The starting design was a 67-residue helical minibinder directed at a thioredoxin-dependent peroxiredoxin.

Target sequence: MSVETDQPAPDFSMPTDGGGHVSLADLKGKTVVLYFYPKDDTSGCTKEAIAFKEALADFEAAGAVIVGVSKDPVTKHDKFKTKHDLPFTLASDADGDVCERYGVWTEKSMYGKTYMGIERTTVLIDGAGVVRRVWPKVKVAGHAEAVLEAVRGLD

Starting design: DYIKEFLRLFKKAKRLAFKNADKDEIRKAMAEFYRFSKKIPKKEKRSKEFQKIELEAIEELADIQLD

Computed backbone of the complex, before any changes:
């Protein structure tokens, strides 16, 4: 894992759903839940997004914003967001190297085929841009609750 | 038609996962998909059309949360 607790978060600047843009600099002063997921509209990624959606009010009350990142293009993010009525930012690393810089772009193997993909990972970044917690190899069940607990613990 | 059956078995496993079907039912559907995929001749797997649908299926099924 190239991202480490108590170190500056690797920088990012990405296009988002809705024709927008997000950067680490834009988010200064806010706690950032930066979660990396393999692919829009798969069963696990959908469950994870819905879990974050269901807890969003609690995250906002704790001063946090949620940014989901994948290598899907922004047009797929728009569809994914509309399909599940997702209320937080989906950022596209399709043309960038943010996933690589965060150390989440890895070789995967399934049924004798190898391919590059995102290792499901969540990075908690405080308002000063410092990494406070990393969850590598995330299992979706219970994850949004664990992240919220950690966000609340920053205070 | 290999592509049609490949897509049918992929979509069966995908649907079961999305509706949170019994884990053994999901595992059985995934096993059926993989067994059929193994039977597809290498000639058919070289096509650009198949390679695209194969990558999408692999990425989707790899994301199924069974644990």
């Amino acid at each position: 894992m190239s991202v480490e607790t108590d170190q500056p978060a690797p920088d990012f600047s990405m296009p988002t759903d809705g024709g927008g843009h997000v950067s680490l600099a834009d988010l200064k002063g806010k706690t950032v839940v930066l979660y990396f997921y393999p692919k829009d509209d798969t069963s696990g990624c959908t469950k994870e997004a819905i879990a974050f959606k269901e807890a969003l009010a609690d995250f906002e009350a704790a001063g946090a914003v949620i940014v989901g990142v994948s290598k899907d293009p922004v047009t797929k993010h728009d569809k994914f967001k509309t399909k599940h009525d997702l209320p937080f930012t989906l950022a596209s690393d399709a043309d960038g190297d943010v996933c690589e810089r965060y150390g989440v772009w890895t070789e995967k193997s399934m049924y004798g085929k190898t391919y590059m993909g995102i290792e499901r990972t969540t990075v908690l970044i405080d308002g000063a841009g410092v990494v406070r917690r990393v969850w590598p190899k995330v299992k979706v069940a219970g994850h949004a609750e664990a992240v919220l607990e950690a966000v609340r613990g920053l205070d | 038609d290999y592509i049609k059956e490949f897509l049918r078995l992929f979509k069966k496993a995908k649907r079961l996962a999305f509706k949170n079907a019994d884990k053994d039912e999901i595992r059985k559907a995934m096993a059926e998909f993989y067994r059929f995929s193994k039977k597809i001749p290498k000639k058919e797997k070289r096509s650009k059309e198949f390679q695209k649908i194969e990558l999408e299926a692999i990425e989707e099924l790899a994301d199924i949360q069974l644990d």

Helix 4 of the binder made most of the contacts. Its Leu55, Ile58, Glu59 and Ala62 lay against a target patch formed by Met110, Lys113 and Tyr115, while Asp63 bonded to the target's Thr42, Arg120 and the backbone of Gly44 and Cys45. From helix 1, Phe18 rested on target Thr42, Ser43 and Thr46; from helix 2, Tyr34 met target Met110 and Tyr111.

All structures and binding outcomes here were computed predictions, not measurements. Each trial was compared with the parent, the best design up to that point.

## Trial 1

R35F with D63F was predicted to weaken binding greatly, and the complex could not be modelled reliably. Arg35 had made no lasting contact, so the likelier cause was phenylalanine's inability to replace the hydrogen bonds and salt bridge of Asp63.

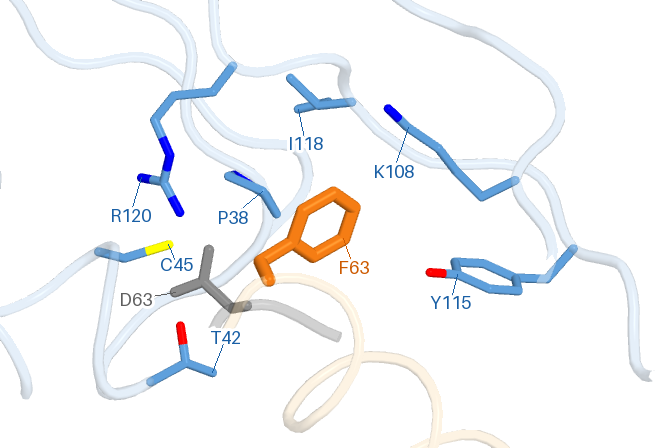
D63F near target Thr42, Cys45 and Arg120, with the old side chain gray, the new one orange and target residues blue. Only one of the repeated predictions is pictured each time, with dashes for its possible hydrogen bonds; some don't hold up in repeat predictions, and the text doesn't count them.

## Trial 2

A17V, F18Y, L55I and E60Y together underperformed badly in silico, leaving the binder's placement uncertain. Three of these positions lay beside target Thr42 or Ser43 and all three grew, suggesting crowding, although no substitution was isolated.

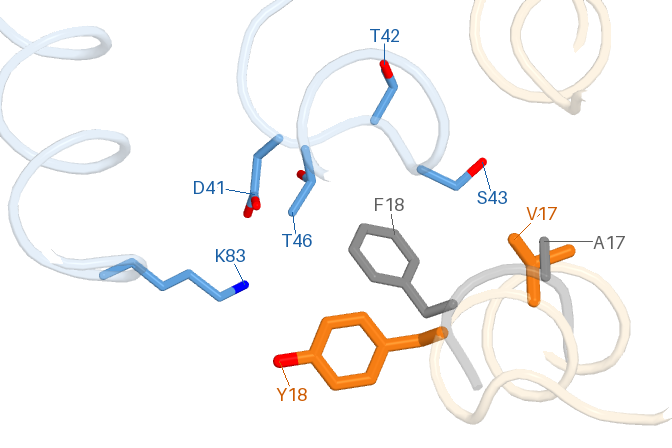
F18Y and A17V with target Thr42, Ser43 and Thr46.

## Trial 3

A17Q with F18W was predicted to weaken binding. Trp18 kept none of phenylalanine's contacts with target Thr42, Ser43 and Thr46, and binder Asn20 lost its hydrogen bond to target Lys47. The larger pair may have displaced helix 1.

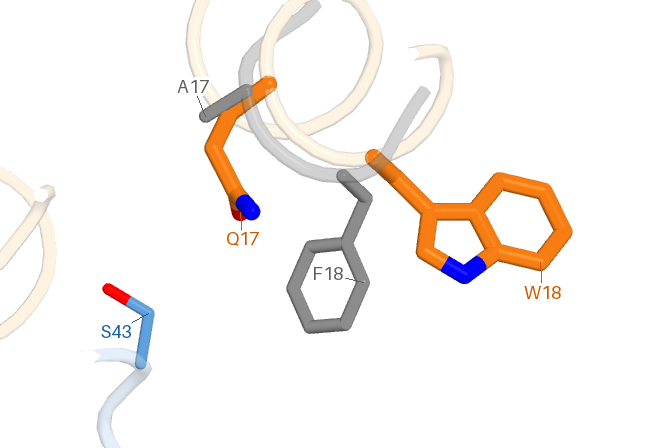
F18W and A17Q near target Ser43, with the old binder superposed on the new pose.

## Trial 4

The combination A17Q, E54D, E60L and D63Y underperformed in silico. The binder docked differently: Asp54 gained a salt bridge to target Lys113, but Leu60 left target Thr42, and Tyr63 touched target Lys39 in place of aspartate's whole polar network.

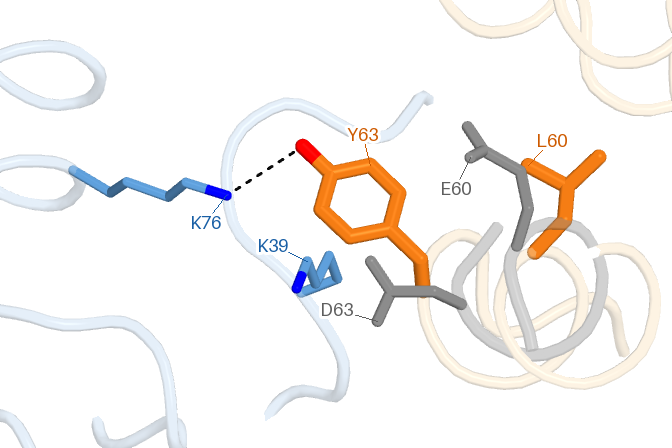
D63Y and E60L with target Lys39 and Lys76, the old binder superposed on the new pose.

## Trial 5

Predicted binding weakened sharply with K38F and D63Q, and no dependable complex emerged. Lys38 had lain outside the interface. Glutamine can form hydrogen bonds, but is longer than aspartate and lacks the charge that probably suited target Arg120.

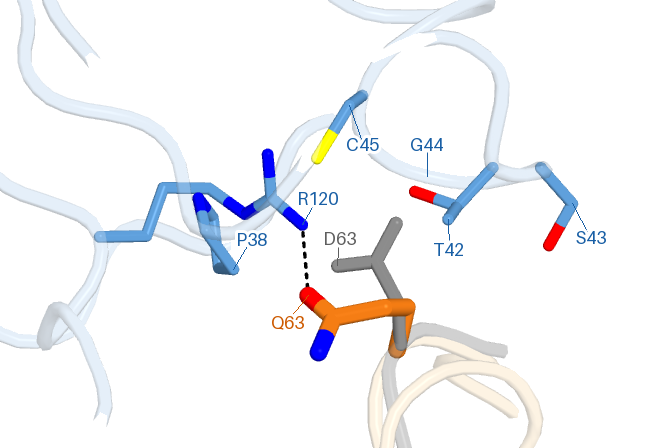
D63Q with target Thr42, Gly44, Cys45 and Arg120.

## Trial 6

A17G, E56V, E59Q and E60D together were predicted to strengthen binding, and all four were carried forward. The salt bridge to target Lys39 moved from position 59 to Asp60, which still touched target Thr42, while Gln59 stayed against target Tyr115. Gly17 and Val56 remained peripheral. The individual contributions could not be separated.

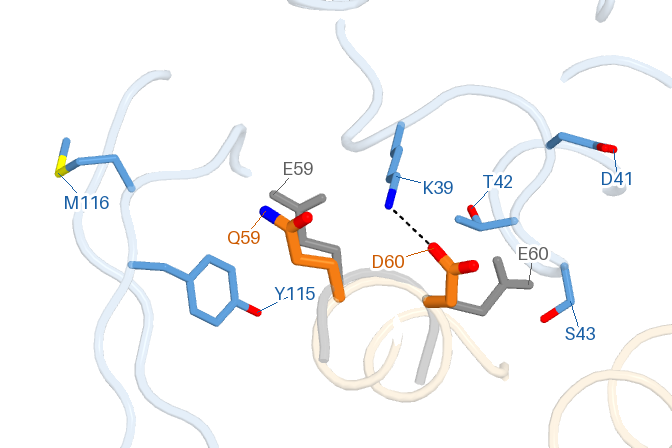
E59Q and E60D with target Lys39, Thr42 and Tyr115.

## Trial 7

G17M alone fell far short of the parent in silico. Both residues only grazed target Ser43 and Lys47, so the contacts did not explain the loss. A long side chain may have hindered the close approach of helix 1.

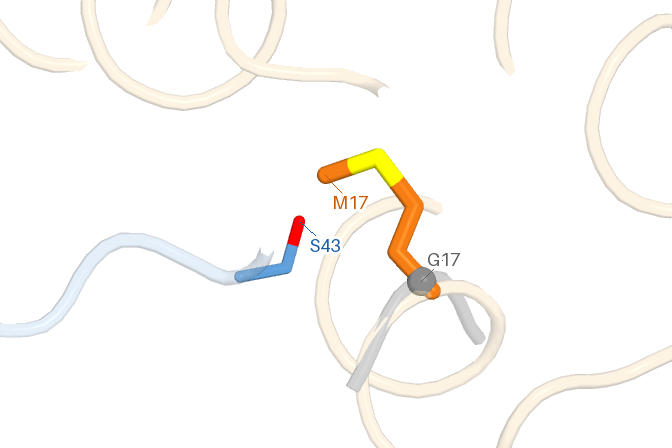
G17M beside target Ser43.

## Trial 8

I58F with D67N was predicted to weaken binding. Where Ile58 had touched target Met110, Lys113 and Tyr115, the ring reached only Lys113. Neutral Asn67 also gave up the salt bridge to target Lys139, and either loss could have mattered.

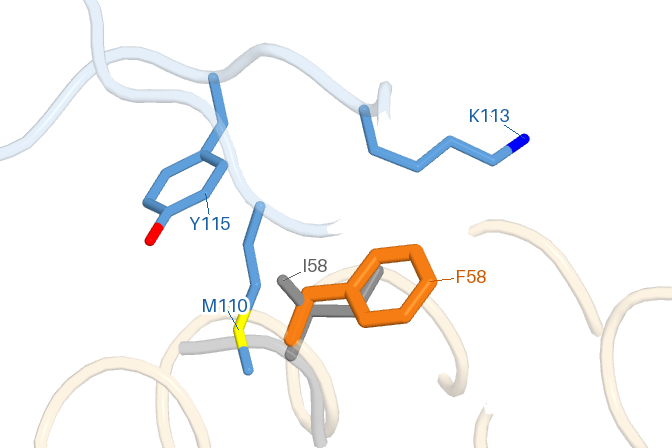
I58F with target Met110, Lys113 and Tyr115.

## Trial 9

The single substitution Q65D underperformed in silico. Gln65 had rested against target Gly44 and Val140, whereas aspartate made no persistent contact, probably being too short and too polar for that surface.

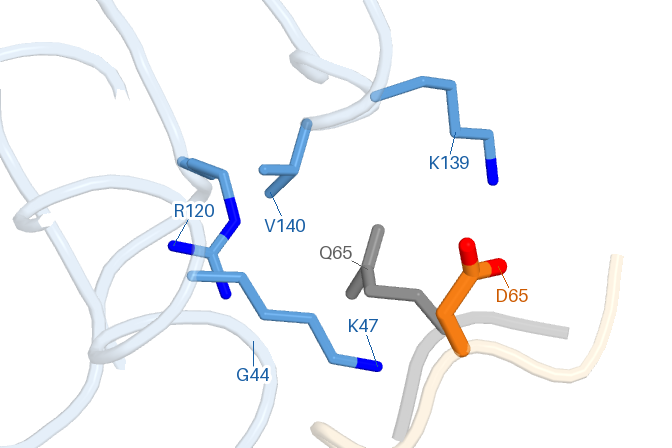
Q65D with target Gly44, Lys139 and Val140.

## Trial 10

A62Y was predicted to weaken binding. Tyrosine kept alanine's contact with target Met110 and added one with target Lys108. The extra contact evidently did not help; a bulky ring may have prevented helix 4 from seating closely.

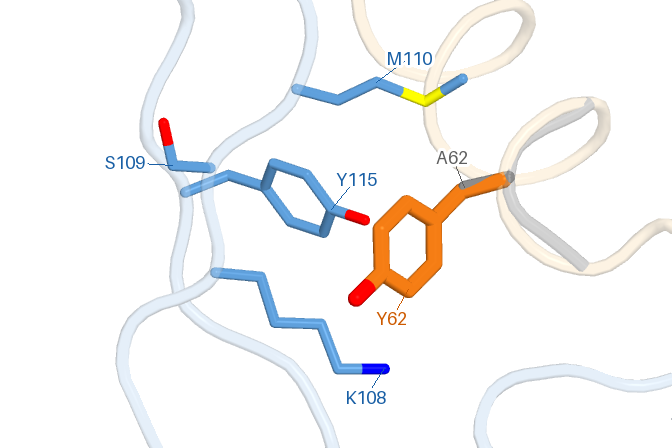
A62Y with target Lys108 and Met110.

## Trial 11

With L55R, the design underperformed the parent in silico. Leu55 had lain against the ring of target Tyr115, and arginine abandoned that contact, consistent with a preference for a nonpolar side chain there.

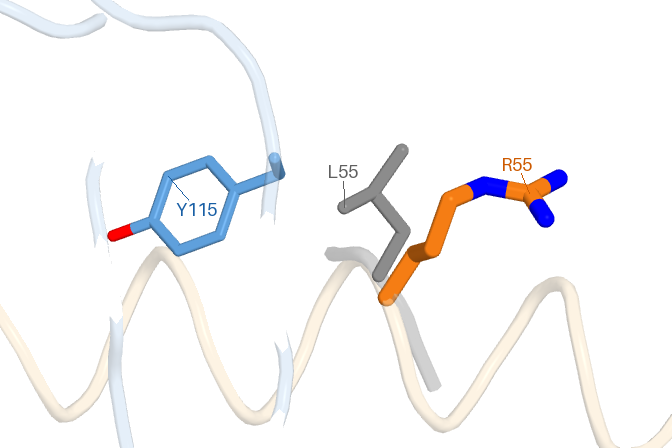
L55R beside target Tyr115.

## Trial 12

V56P with Q59N was predicted to weaken binding substantially. Contacts changed little: Asn59 still met target Tyr115, binder Ile58 lost that residue, and Gly17 gained a backbone hydrogen bond to target Ser43. Proline, which lacks a backbone NH, plausibly destabilized helix 4.

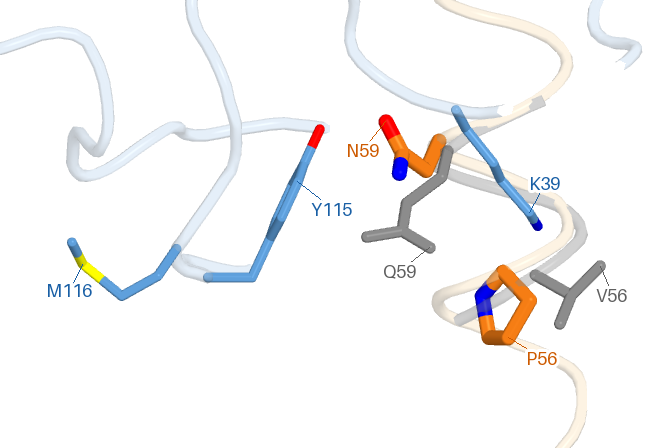
Q59N and V56P with target Lys39 and Tyr115.

## Trial 13

The pair D63S and D67Y underperformed in silico. Ser63 preserved the hydrogen bonds to target Thr42, Gly44 and Cys45, but not the salt bridge to Arg120. Tyr67 traded the salt bridge to target Lys139 for contact with Ala141. New hydrogen bonds elsewhere apparently could not offset the lost charges.

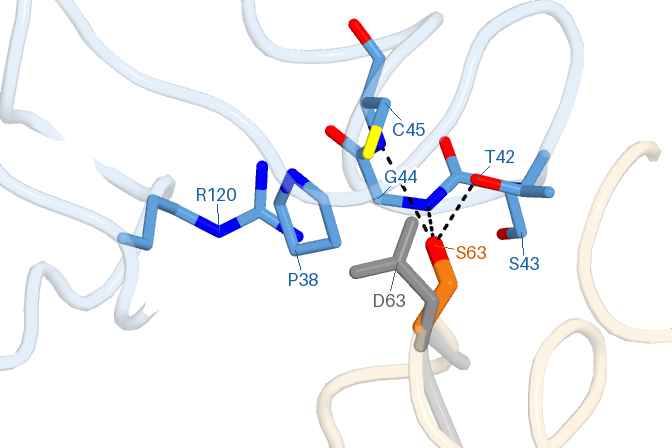
D63S with target Thr42, Gly44, Cys45 and Arg120.

## Trial 14

K14H, Y34T, A62F and D63L together caused a steep drop in predicted binding, with no credible docking arrangement. Leucine could not reproduce the polar bonds of Asp63, and phenylalanine added bulk beside target Met110, though neither effect was isolated.

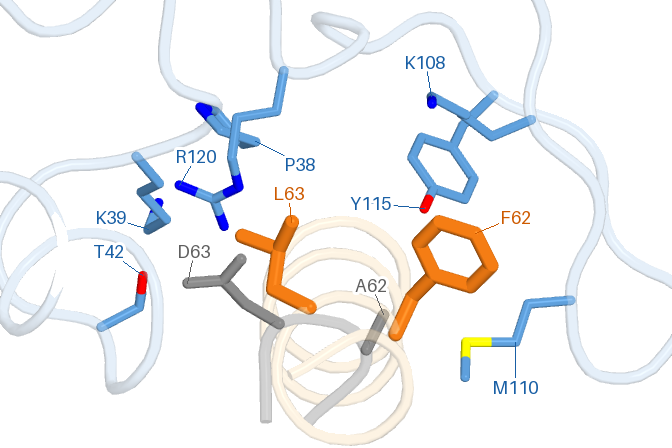
D63L and A62F with target Thr42, Met110 and Arg120.

## Trial 15

The set F18H, E54Q, D60H and Q65W greatly underperformed in silico and could not be placed with confidence. It removed the acids paired with target Lys113 and Lys39 and altered the residues resting on target Thr42 and Val140, so the damage may have been cumulative.

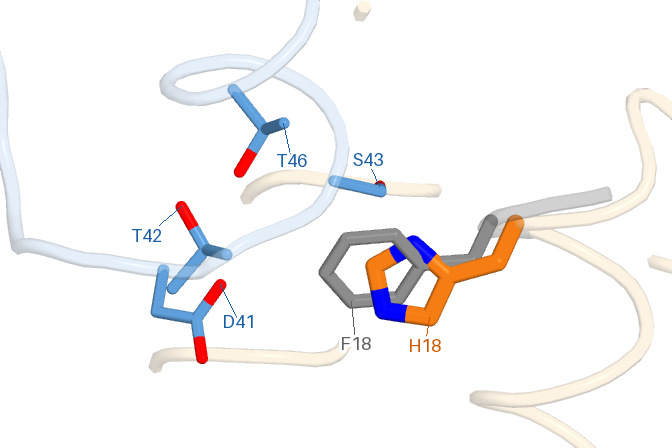
F18H with target Thr42, Ser43 and Thr46, the variant superposed on the parent's pose.

## Trial 16

F18M was predicted to strengthen binding and entered the parent. Methionine kept target Thr42 and Ser43 and touched Asp41 in place of Thr46. Target Ser43 also gained a hydrogen bond from the binder's Gly17 backbone and a contact with its Ile64, although Ile58 lost target Tyr115. The flexible chain probably fitted this surface better than a rigid ring.

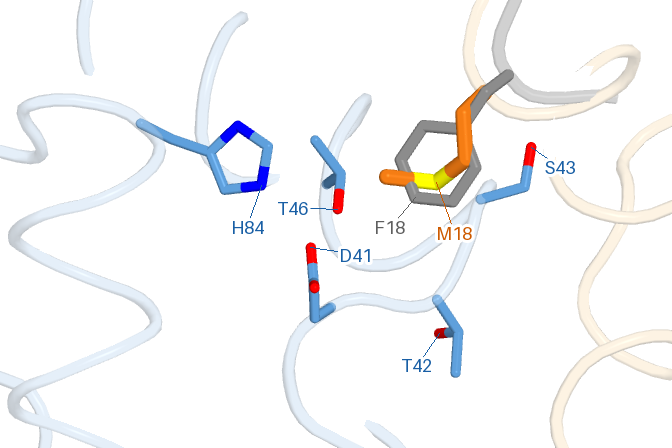
F18M with target Asp41, Thr42, Ser43 and Thr46.

## Trial 17

Together, L55Y, A62F, D63G and I64M were predicted to weaken binding severely. Phe62 spread across the target surface around Met110, but Tyr55 left target Tyr115, and Gly63 offered only backbone hydrogen bonds, with no salt bridge to target Arg120. Helix 1 also lost its hydrogen bonds to target Asp41 and Ser43.

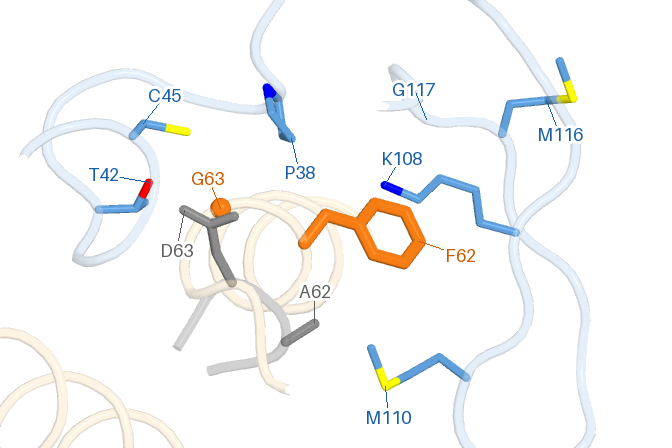
D63G and A62F with target Thr42, Cys45, Lys108 and Met110.

## Trial 18

G17A, L55M, D60S and A62E jointly underperformed in silico. Met55 held on to target Tyr115 and Glu62 gained a salt bridge to target Lys108. However, Ser60 lost the bridge to target Lys39 and Ala17 lost the backbone bond to target Ser43, which presumably outweighed the gain.

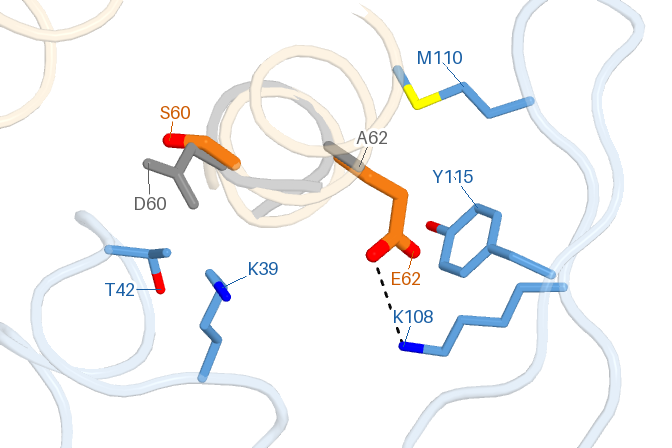
A62E and D60S with target Lys39, Thr42, Lys108 and Met110.

## Trial 19

L7I with Y34E outperformed the parent in silico, and both were retained. Position 7 stayed clear of the target, and Glu34 touched target Tyr111 as tyrosine had. Binder Phe33 and Leu61 now met Tyr111 too, and Ile58 regained target Tyr115, while Ile64 left target Ser43. Removing the ring at position 34 may have let Tyr111 settle in, but a contribution from L7I could not be excluded.

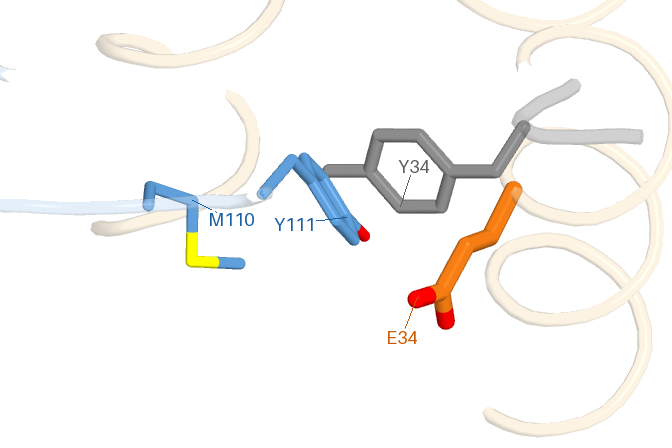
Y34E with target Met110 and Tyr111.

## The final design and what the target favored

The best design came from trial 19 and carried L7I, A17G, F18M, Y34E, E56V, E59Q and E60D. Its interface was modelled with confidence, and it far outperformed the starting design in silico.

Final design: DYIKEFIRLFKKAKRLGMKNADKDEIRKAMAEFERFSKKIPKKEKRSKEFQKIELVAIQDLADIQLD

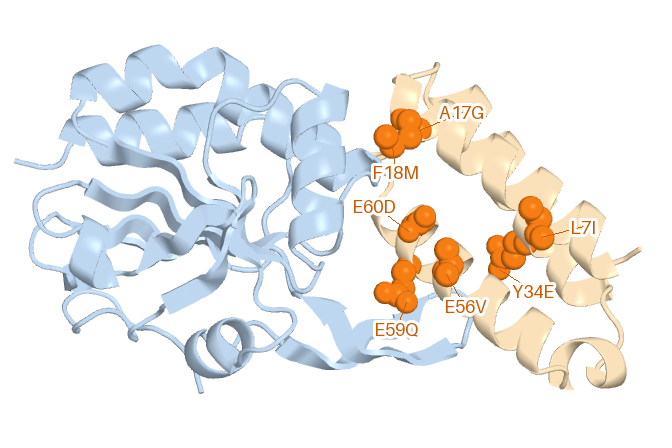
The final complex, with the target pale blue, the binder pale orange and side chains that differ from the start as orange spheres.

The predictions favored a short acidic anchor at binder position 63, accepting hydrogen bonds from target Thr42 and the Gly44 and Cys45 backbone while pairing with Arg120. Every variant replacing Asp63 underperformed, although each carried other substitutions. Binder Asp60, Glu54 and Asp67 supplied further salt bridges to target Lys39, Lys113 and Lys139, and Gln65 reached target Val140 where aspartate did not.

Against target Met110, Tyr111 and Tyr115, the predictions favored compact nonpolar residues: the binder's Leu55, Ile58, Leu61 and Ala62, supported by Phe33, with no ring needed at position 34. Along target Asp41 to Thr46, they favored glycine at binder position 17 and a flexible methionine at 18.

The changes to avoid, by these predictions, were bulk at binder positions 17 and 62, arginine at 55, and probably proline within helix 4, a larger ring at 18 or loss of the acidic partners. Additional contacts alone did not guarantee stronger predicted binding.